Q: Which surface of the target, a histidine-containing phosphotransfer protein from Salix, does this 66-residue minibinder cover?

Target sequence: MASTPLRQQLSIMRQSLFDEGIQDHEQVSYLETLENEDDPDFIENVFTLFLRDSTRYIDSIEKAFETSPVDYPIMERMMYGLKGSSASIGASKINVETNTLRNFFHDGDMESKASLQKLNAEHANFKEKLVVYVGVILSL

Starting binder: MTDEILEYLSDTELKVLKKIYKRAKKSGKKKREKYYEKAKHLLSQFPDDFDDVYDKIAEAIEKRLN

Predicted starting complex, target first:
């Protein structure tokens, strides 16, 4: 039987992600309606995939930025994947900052480097929180 | 190829879309339309006419569900 303190911890962590604007409440609630007895690990599996996918996308974006000349087609593809994956799990700040980076990227200036640094910071913050959240789910 | 279009999607997005389409296939017409609208919303990748892209991606996802 799952511990009541762990379920309370999940509820508090979930609400804090919404309150801080890190995750979109409507999208996360929608994902939760898709979980059922035939697929009871859906939420933890999707969030785990996002942790892996988002890290790979950001690493690839950083590498493409270091390429001379900048590999714009690869950058666009990776930002596209990050936009779609973040929207799918309601990672609101990452999604918005990915769009900001896409907009500045074609201007090829210091604003795109600052935007990438902000995206990295938002990703690191969410990753830290989401790893703990998934860990509590796995402890149930 | 339709399968090549799916390789543009993250595993994250694909997993969510597959679940939505799986639910849509088991639903009545009104619920199915709502699931499809949600999937199109998550697939908003370009600012202009995405209908051709959406149909191709939907087709590819349904193929992979079987």
């Amino acid at each position: 039987m799952a511990s009541t303190p762990l379920r309370q911890q999940l509820s508090i962590m979930r609400q804090s992600l919404f309150d801080e604007g890190i995750q979109d409440h409507e999208q996360v609630s929608y994902l939760e309606t898709l979980e059922n007895e035939d697929d009871p690990d859906f939420i933890e599996n999707v969030f785990t995939l996002f942790l892996r996918d988002s890290t790979r996308y950001i690493d690839s974006i950083e590498k493409a930025f270091e390429t001379s000349p900048v590999d714009y087609p690869i950058m666009e593809r990776m930002m596209y994947g990050l936009k779609g994956s973040s929207a799918s799990i309601g990672a609101s700040k990452i999604n918005v900052e990915t769009n900001t980076l896409r907009n500045f990227f074609h201007d090829g200036d210091m604003e795109s480097k600052a935007s990438l640094q902000k995206l990295n910071a938002e990703h690191a913050n969410f990753k830290e929180k989401l790893v703990v959240y998934v860990g509590v789910i796995l402890s149930l | 190829m339709t399968d090549e279009i799916l390789e543009y999607l993250s595993d994250t997005e694909l997993k969510v879309l597959k679940k939505i389409y799986k639910r849509a296939k088991k639903s009545g017409k009104k619920k199915r339309e709502k699931y499809y609208e949600k999937a199109k919303h998550l697939l908003s990748q370009f600012p202009d006419d995405f209908d051709d892209v959406y149909d191709k991606i939907a087709e590819a996802i349904e193929k992979r569900l079987n």

A: A mostly helical one: a hydrophobic patch including the target's L31, L34, F42, L49 and F50, bordered by D39, D53 and the stretch from R77 to S88. The binder's second helix supplies most contacts. All structures and binding effects here are computed, not measured.

Q: In which direction does E13L+S44T push predicted binding?

A: Nowhere much, so the starting design remains the current lead. Like the glutamate, leucine rests on target G84, and it also reaches target S88. Position 44 makes no lasting contact either way.

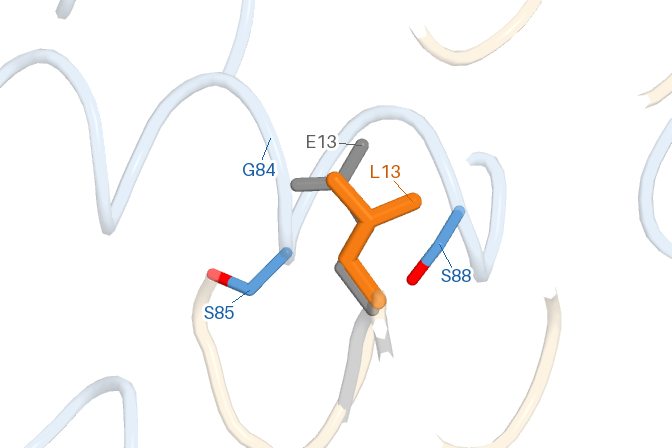
E13L near target G84, S85 and S88, with the old side chain gray, the new one orange and target residues blue. The close-ups each come from a single predicted structure, whose polar contacts are dashed; a bond that most other predictions lack is treated as absent in the text.

Q: How does S10R+Q45D change modelled binding?

A: It erodes it. Binder D45 forms a salt bridge with target K83, which glutamine only grazed, but arginine gives up serine's packing on target Y57, and binder V16 loses target V46. The losses may outweigh the new charge pair.

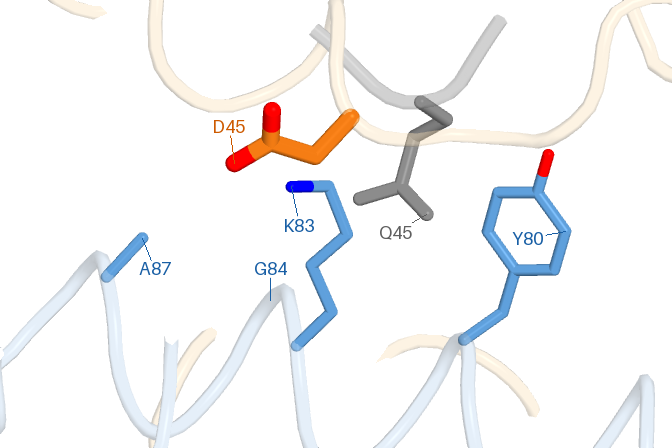
Q45D beside target Y80, K83, G84 and A87.

Q: Does predicted binding get worse or better with D11N+Q45I?

A: Most likely neither. Asparagine keeps the backbone hydrogen bond to target D53 and removes a like-charge pairing with it, but loses target L49 and the salt bridge to target R52. Isoleucine settles against target Y80 and K83. Gains and losses may cancel.

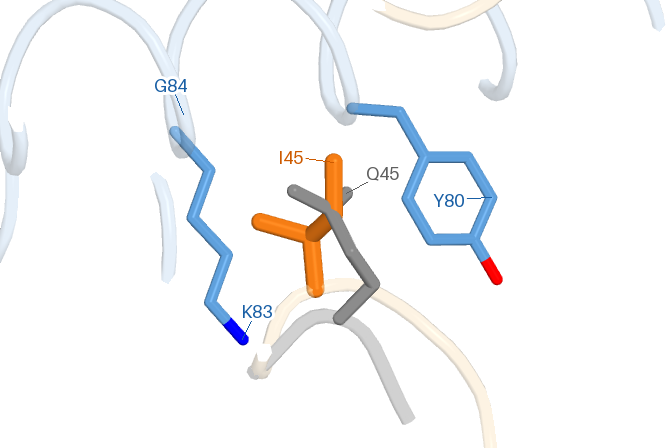
Q45I beside target Y80, K83 and G84.

Q: With K19A+R23H, would the binder be expected to hold on more firmly?

A: No, about as firmly as before. Alanine still touches target L34 and F42, without lysine's salt bridge to target D39 or hydrogen bond to L34. Histidine keeps arginine's packing and hydrogen bond at L34, but not the bond to target T33. A new salt bridge from binder K26 to target D38 may compensate.

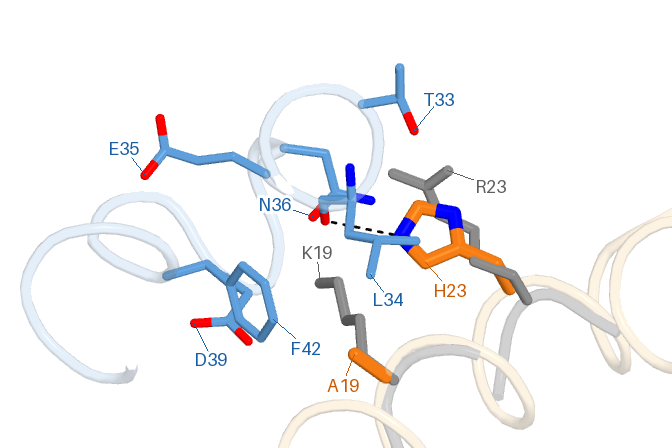
K19A and R23H near target T33, L34, D39 and F42.

Q: Which way does E13Y+Q45R move computed binding?

A: Downward. Tyrosine lies on target G84 as glutamate did, while binder R45 gains packing and a backbone hydrogen bond at target K83. These contacts don't explain the drop, though placing arginine beside a lysine could be unfavorable.

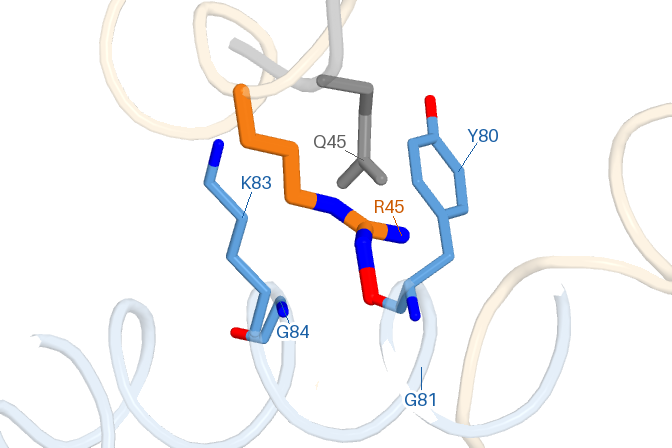
Q45R beside target Y80, G81, K83 and G84.

Q: What does Y8W+L42Q do to predicted binding?

A: It weakens it. Tyrosine only brushed target R77, whereas tryptophan lies against target E76, R77 and Y80. Glutamine hydrogen-bonds to target Q27, which leucine hardly reached. Since both add contacts, the cost may lie within the binder, perhaps in losing a leucine that supports its fold.

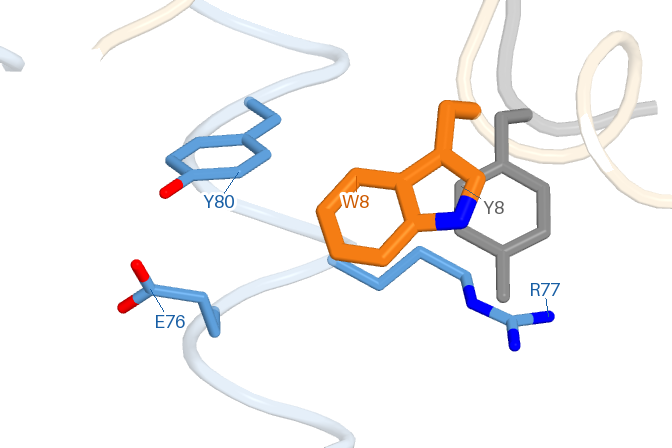
Y8W beside target E76, R77 and Y80.

Q: Is binding expected to be worse or better with Y8W+F46Q?

A: Better, most likely, and this mutant becomes the current lead. Tryptophan again spreads over target R77 and Y80, surfaces that suit a broad aromatic ring. Glutamine, like phenylalanine, only skims Y80, and it also grazes target G84. The added packing plausibly helps, but neither mutation appears alone.

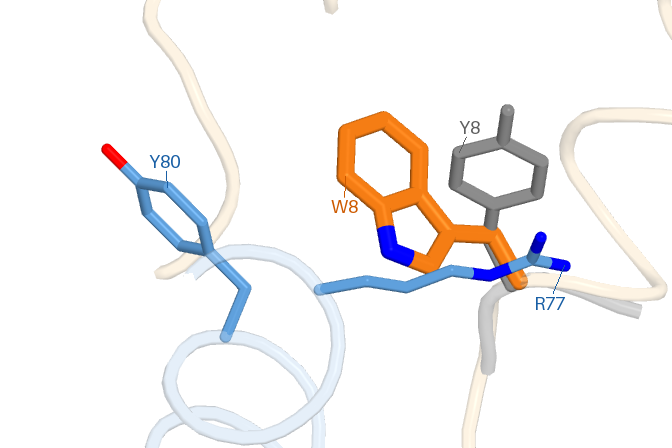
Y8W beside target R77 and Y80.

Q: Would E13G+K19W give a firmer modelled grip?

A: No, a far weaker one. Glycine abandons target G84 and may destabilize the binding helix. Tryptophan touches target L34, D39 and F42 but forfeits lysine's salt bridge and hydrogen bond. Alanine lost those too without evident harm, so tryptophan's bulk or glycine's flexibility seems the likelier cause.

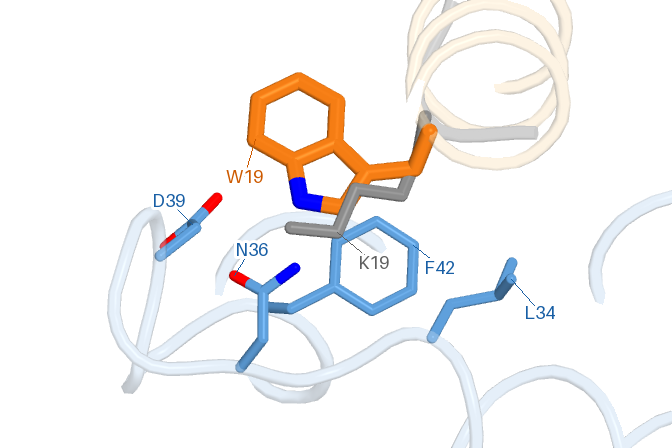
K19W near target L34, N36, D39 and F42.

Q: Where does I20V+L42K send predicted binding?

A: Sharply downward. Valine keeps target Y30 and adds L34. Lysine, reaching further than leucine, pairs with target E26 and lies on Q27 and Y30. However, binder T12 and K19 lose hydrogen bonds to the target backbone, and binder V16 loses target S88, suggesting a shifted helix. Both polar replacements of binder L42 so far accompany declines.

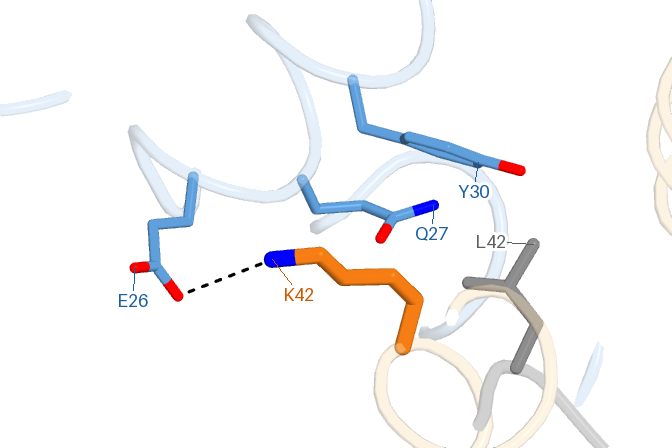
L42K near target E26, Q27 and Y30, with the old binder laid onto the new pose.

Q: How does K25L+H41E affect computed binding?

A: It boosts it, and both mutations join Y8W+F46Q in the current lead. Neither position steadily touches the target before or after, and binder K19 even loses its hydrogen bond to target L34. The contacts don't explain the gain; an effect on the binder's fold or charge is possible.

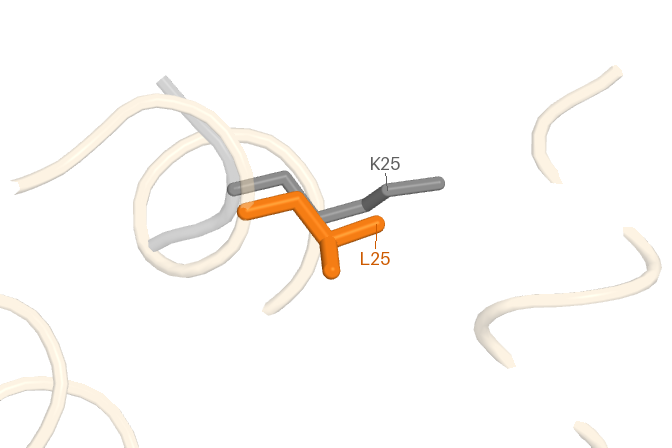
K25L, with no target residue close enough to draw.

Q: Is L14M+R23H predicted to bind worse or better?

A: Most likely neither. Position 14 stays out of contact. Histidine again keeps target L34 and gives up T33, while binder I20 gains L34 and binder K26 pairs with target D38.

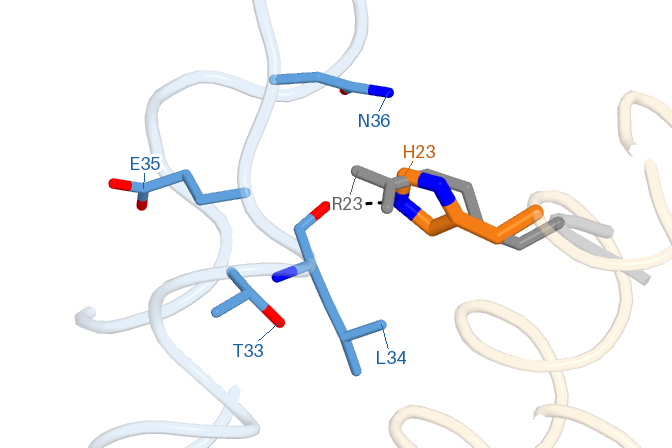
R23H beside target T33, L34, E35 and N36.

Q: Would Y21L+N66S be expected to tighten the hold?

A: No, it would loosen it. Neither position has a lasting target contact, old or new, and binder Q45 merely gains target G84. The interface offers no explanation, though the tyrosine might support the binder's own structure.

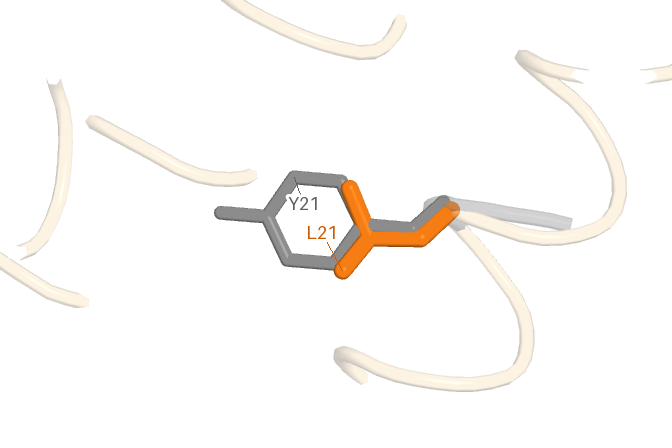
Y21L, with no target residue close enough to draw.

Q: In which direction does R23H+E62M push modelled binding?

A: It stays put. Methionine, like the glutamate, remains off the interface. Histidine drops the bond to target T33 but retains L34, and the added contacts of binder I20 and K26 return, along with a hydrogen bond from binder Q45 to target K83.

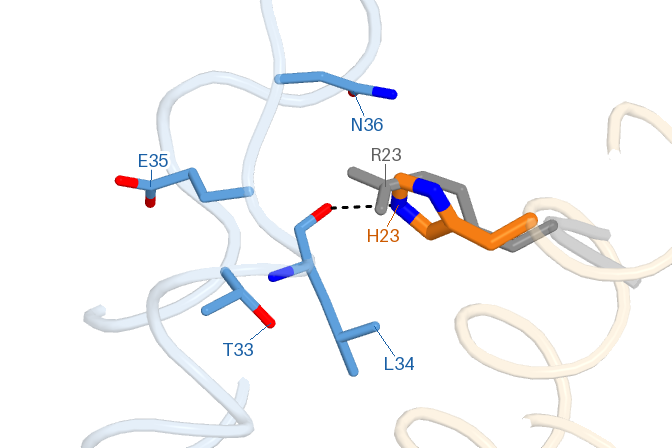
R23H near target T33, L34, E35 and N36.

Q: How does D11E+Q46K alter predicted binding?

A: It erodes it. Glutamate preserves the packing on target L49 and the backbone hydrogen bond to target D53. In the current lead, binder Q46 hydrogen-bonds to the backbone of target Y80, and lysine does likewise. The contacts leave the decline unexplained.

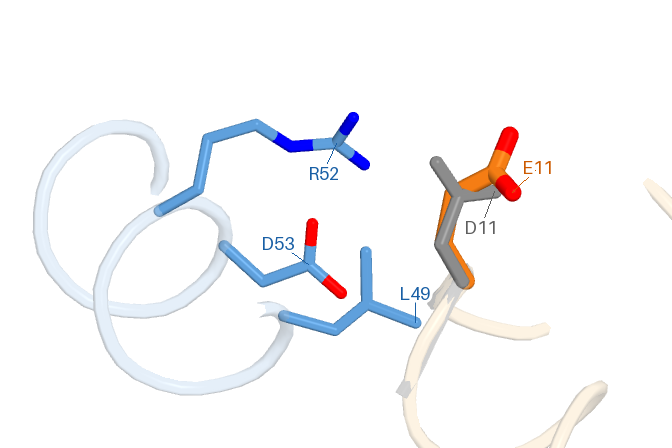
D11E beside target L49, R52 and D53.

Q: Does computed binding get worse or better with R23H+K40R?

A: Neither, most likely. Position 40 stays positive and out of contact. Histidine again holds target L34 without T33, and binder I20 gains L34. The K26 salt bridge is absent this time, so histidine apparently doesn't depend on it.

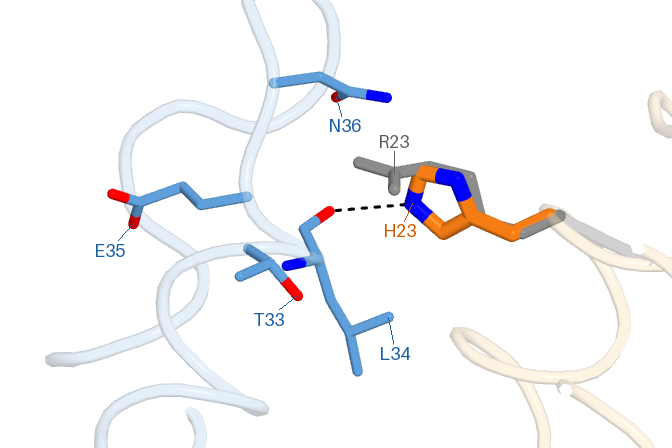
R23H next to target T33, L34, E35 and N36.

Q: With E13L+R23H, would the predicted hold be firmer?

A: No, about the same. Leucine takes over glutamate's contact with target G84, and histidine keeps only the L34 part of arginine's contacts. Binder S10 gains target G81 and S85, to no evident benefit.

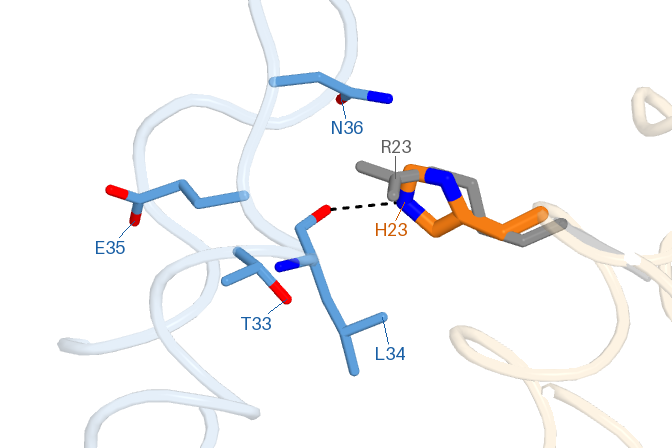
R23H alongside target T33, L34, E35 and N36.

Q: Which way does L9A+R23M move expected binding?

A: Steeply downward. Alanine loses leucine's faint contact with target Y57. Methionine only grazes target T33, L34 and N36 and, unlike arginine or histidine, cannot donate a side-chain hydrogen bond to their backbone. That loss may matter, but so may shrinking binder L9. Binder D11 and Q46 also lose contacts.

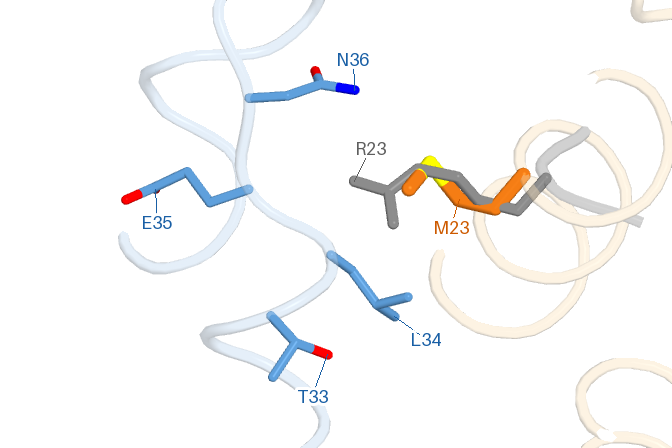
R23M beside target T33, L34, E35 and N36.

Q: What does D11I+I20F do to modelled binding?

A: It weakens it. Isoleucine keeps target L49 but loses the backbone hydrogen bond to D53. Phenylalanine adds target L34 to Y30, yet binder T12 and Q46 lose hydrogen bonds to the backbone of target F50 and Y80. The extra hydrophobic contact seemingly cannot repay those losses.

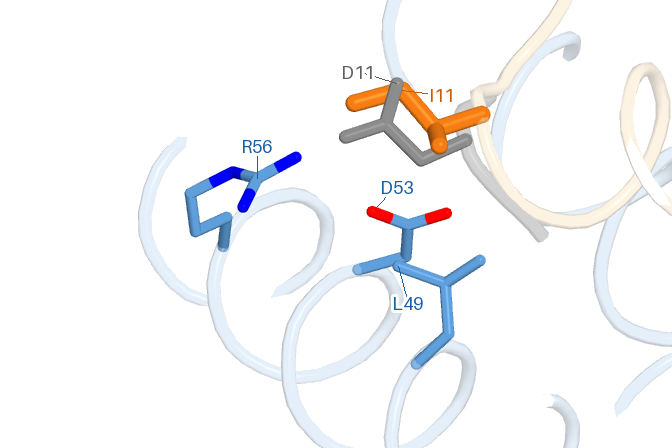
D11I beside target L49, D53 and R56.

Q: Which design comes out best overall?

A: The one carrying Y8W+K25L+H41E+F46Q, predicted to bind better than the start, with a confidently modelled interface.

Final binder: MTDEILEWLSDTELKVLKKIYKRALKSGKKKREKYYEKAKELLSQQPDDFDDVYDKIAEAIEKRLN

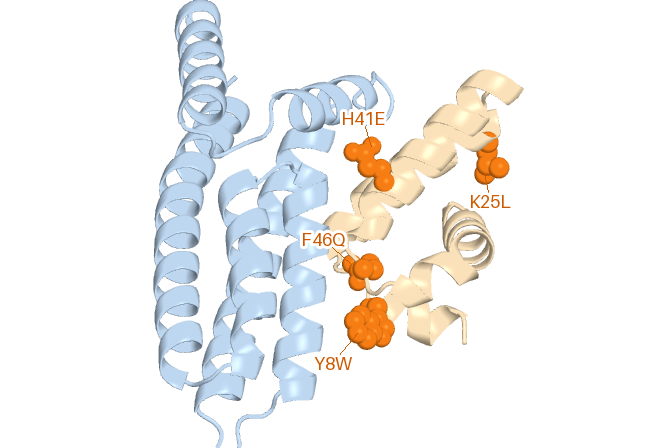
The final complex, with the target pale blue, the binder pale orange and side chains that differ from the start as orange spheres.

Q: What does this target want from a binder?

A: The predictions favor a helix anchored by the small, polar T12, which hydrogen-bonds to target D53 and the backbone of L49 and F50. Binder K15, V16, K19 and I20 cover the hydrophobic patch and target Y30 with aliphatic surfaces, though these anchors are not tested singly. Position 23 appears to need a hydrogen-bond donor for the backbone of target L34, either arginine or histidine. Tryptophan at 8 and glutamine at 46 together suit the region around target R77 and Y80, and the K25L+H41E pair is favored away from the interface.

Leucine at 13, asparagine at 11 and alanine at 19 appear tolerated. Although paired mutations blur the blame, the predictions argue against polar residues at 42, charges at 45, glycine at 13, large aromatics at 19 or 20, and methionine at 23. They favor keeping the helix seated over adding contacts at its edges.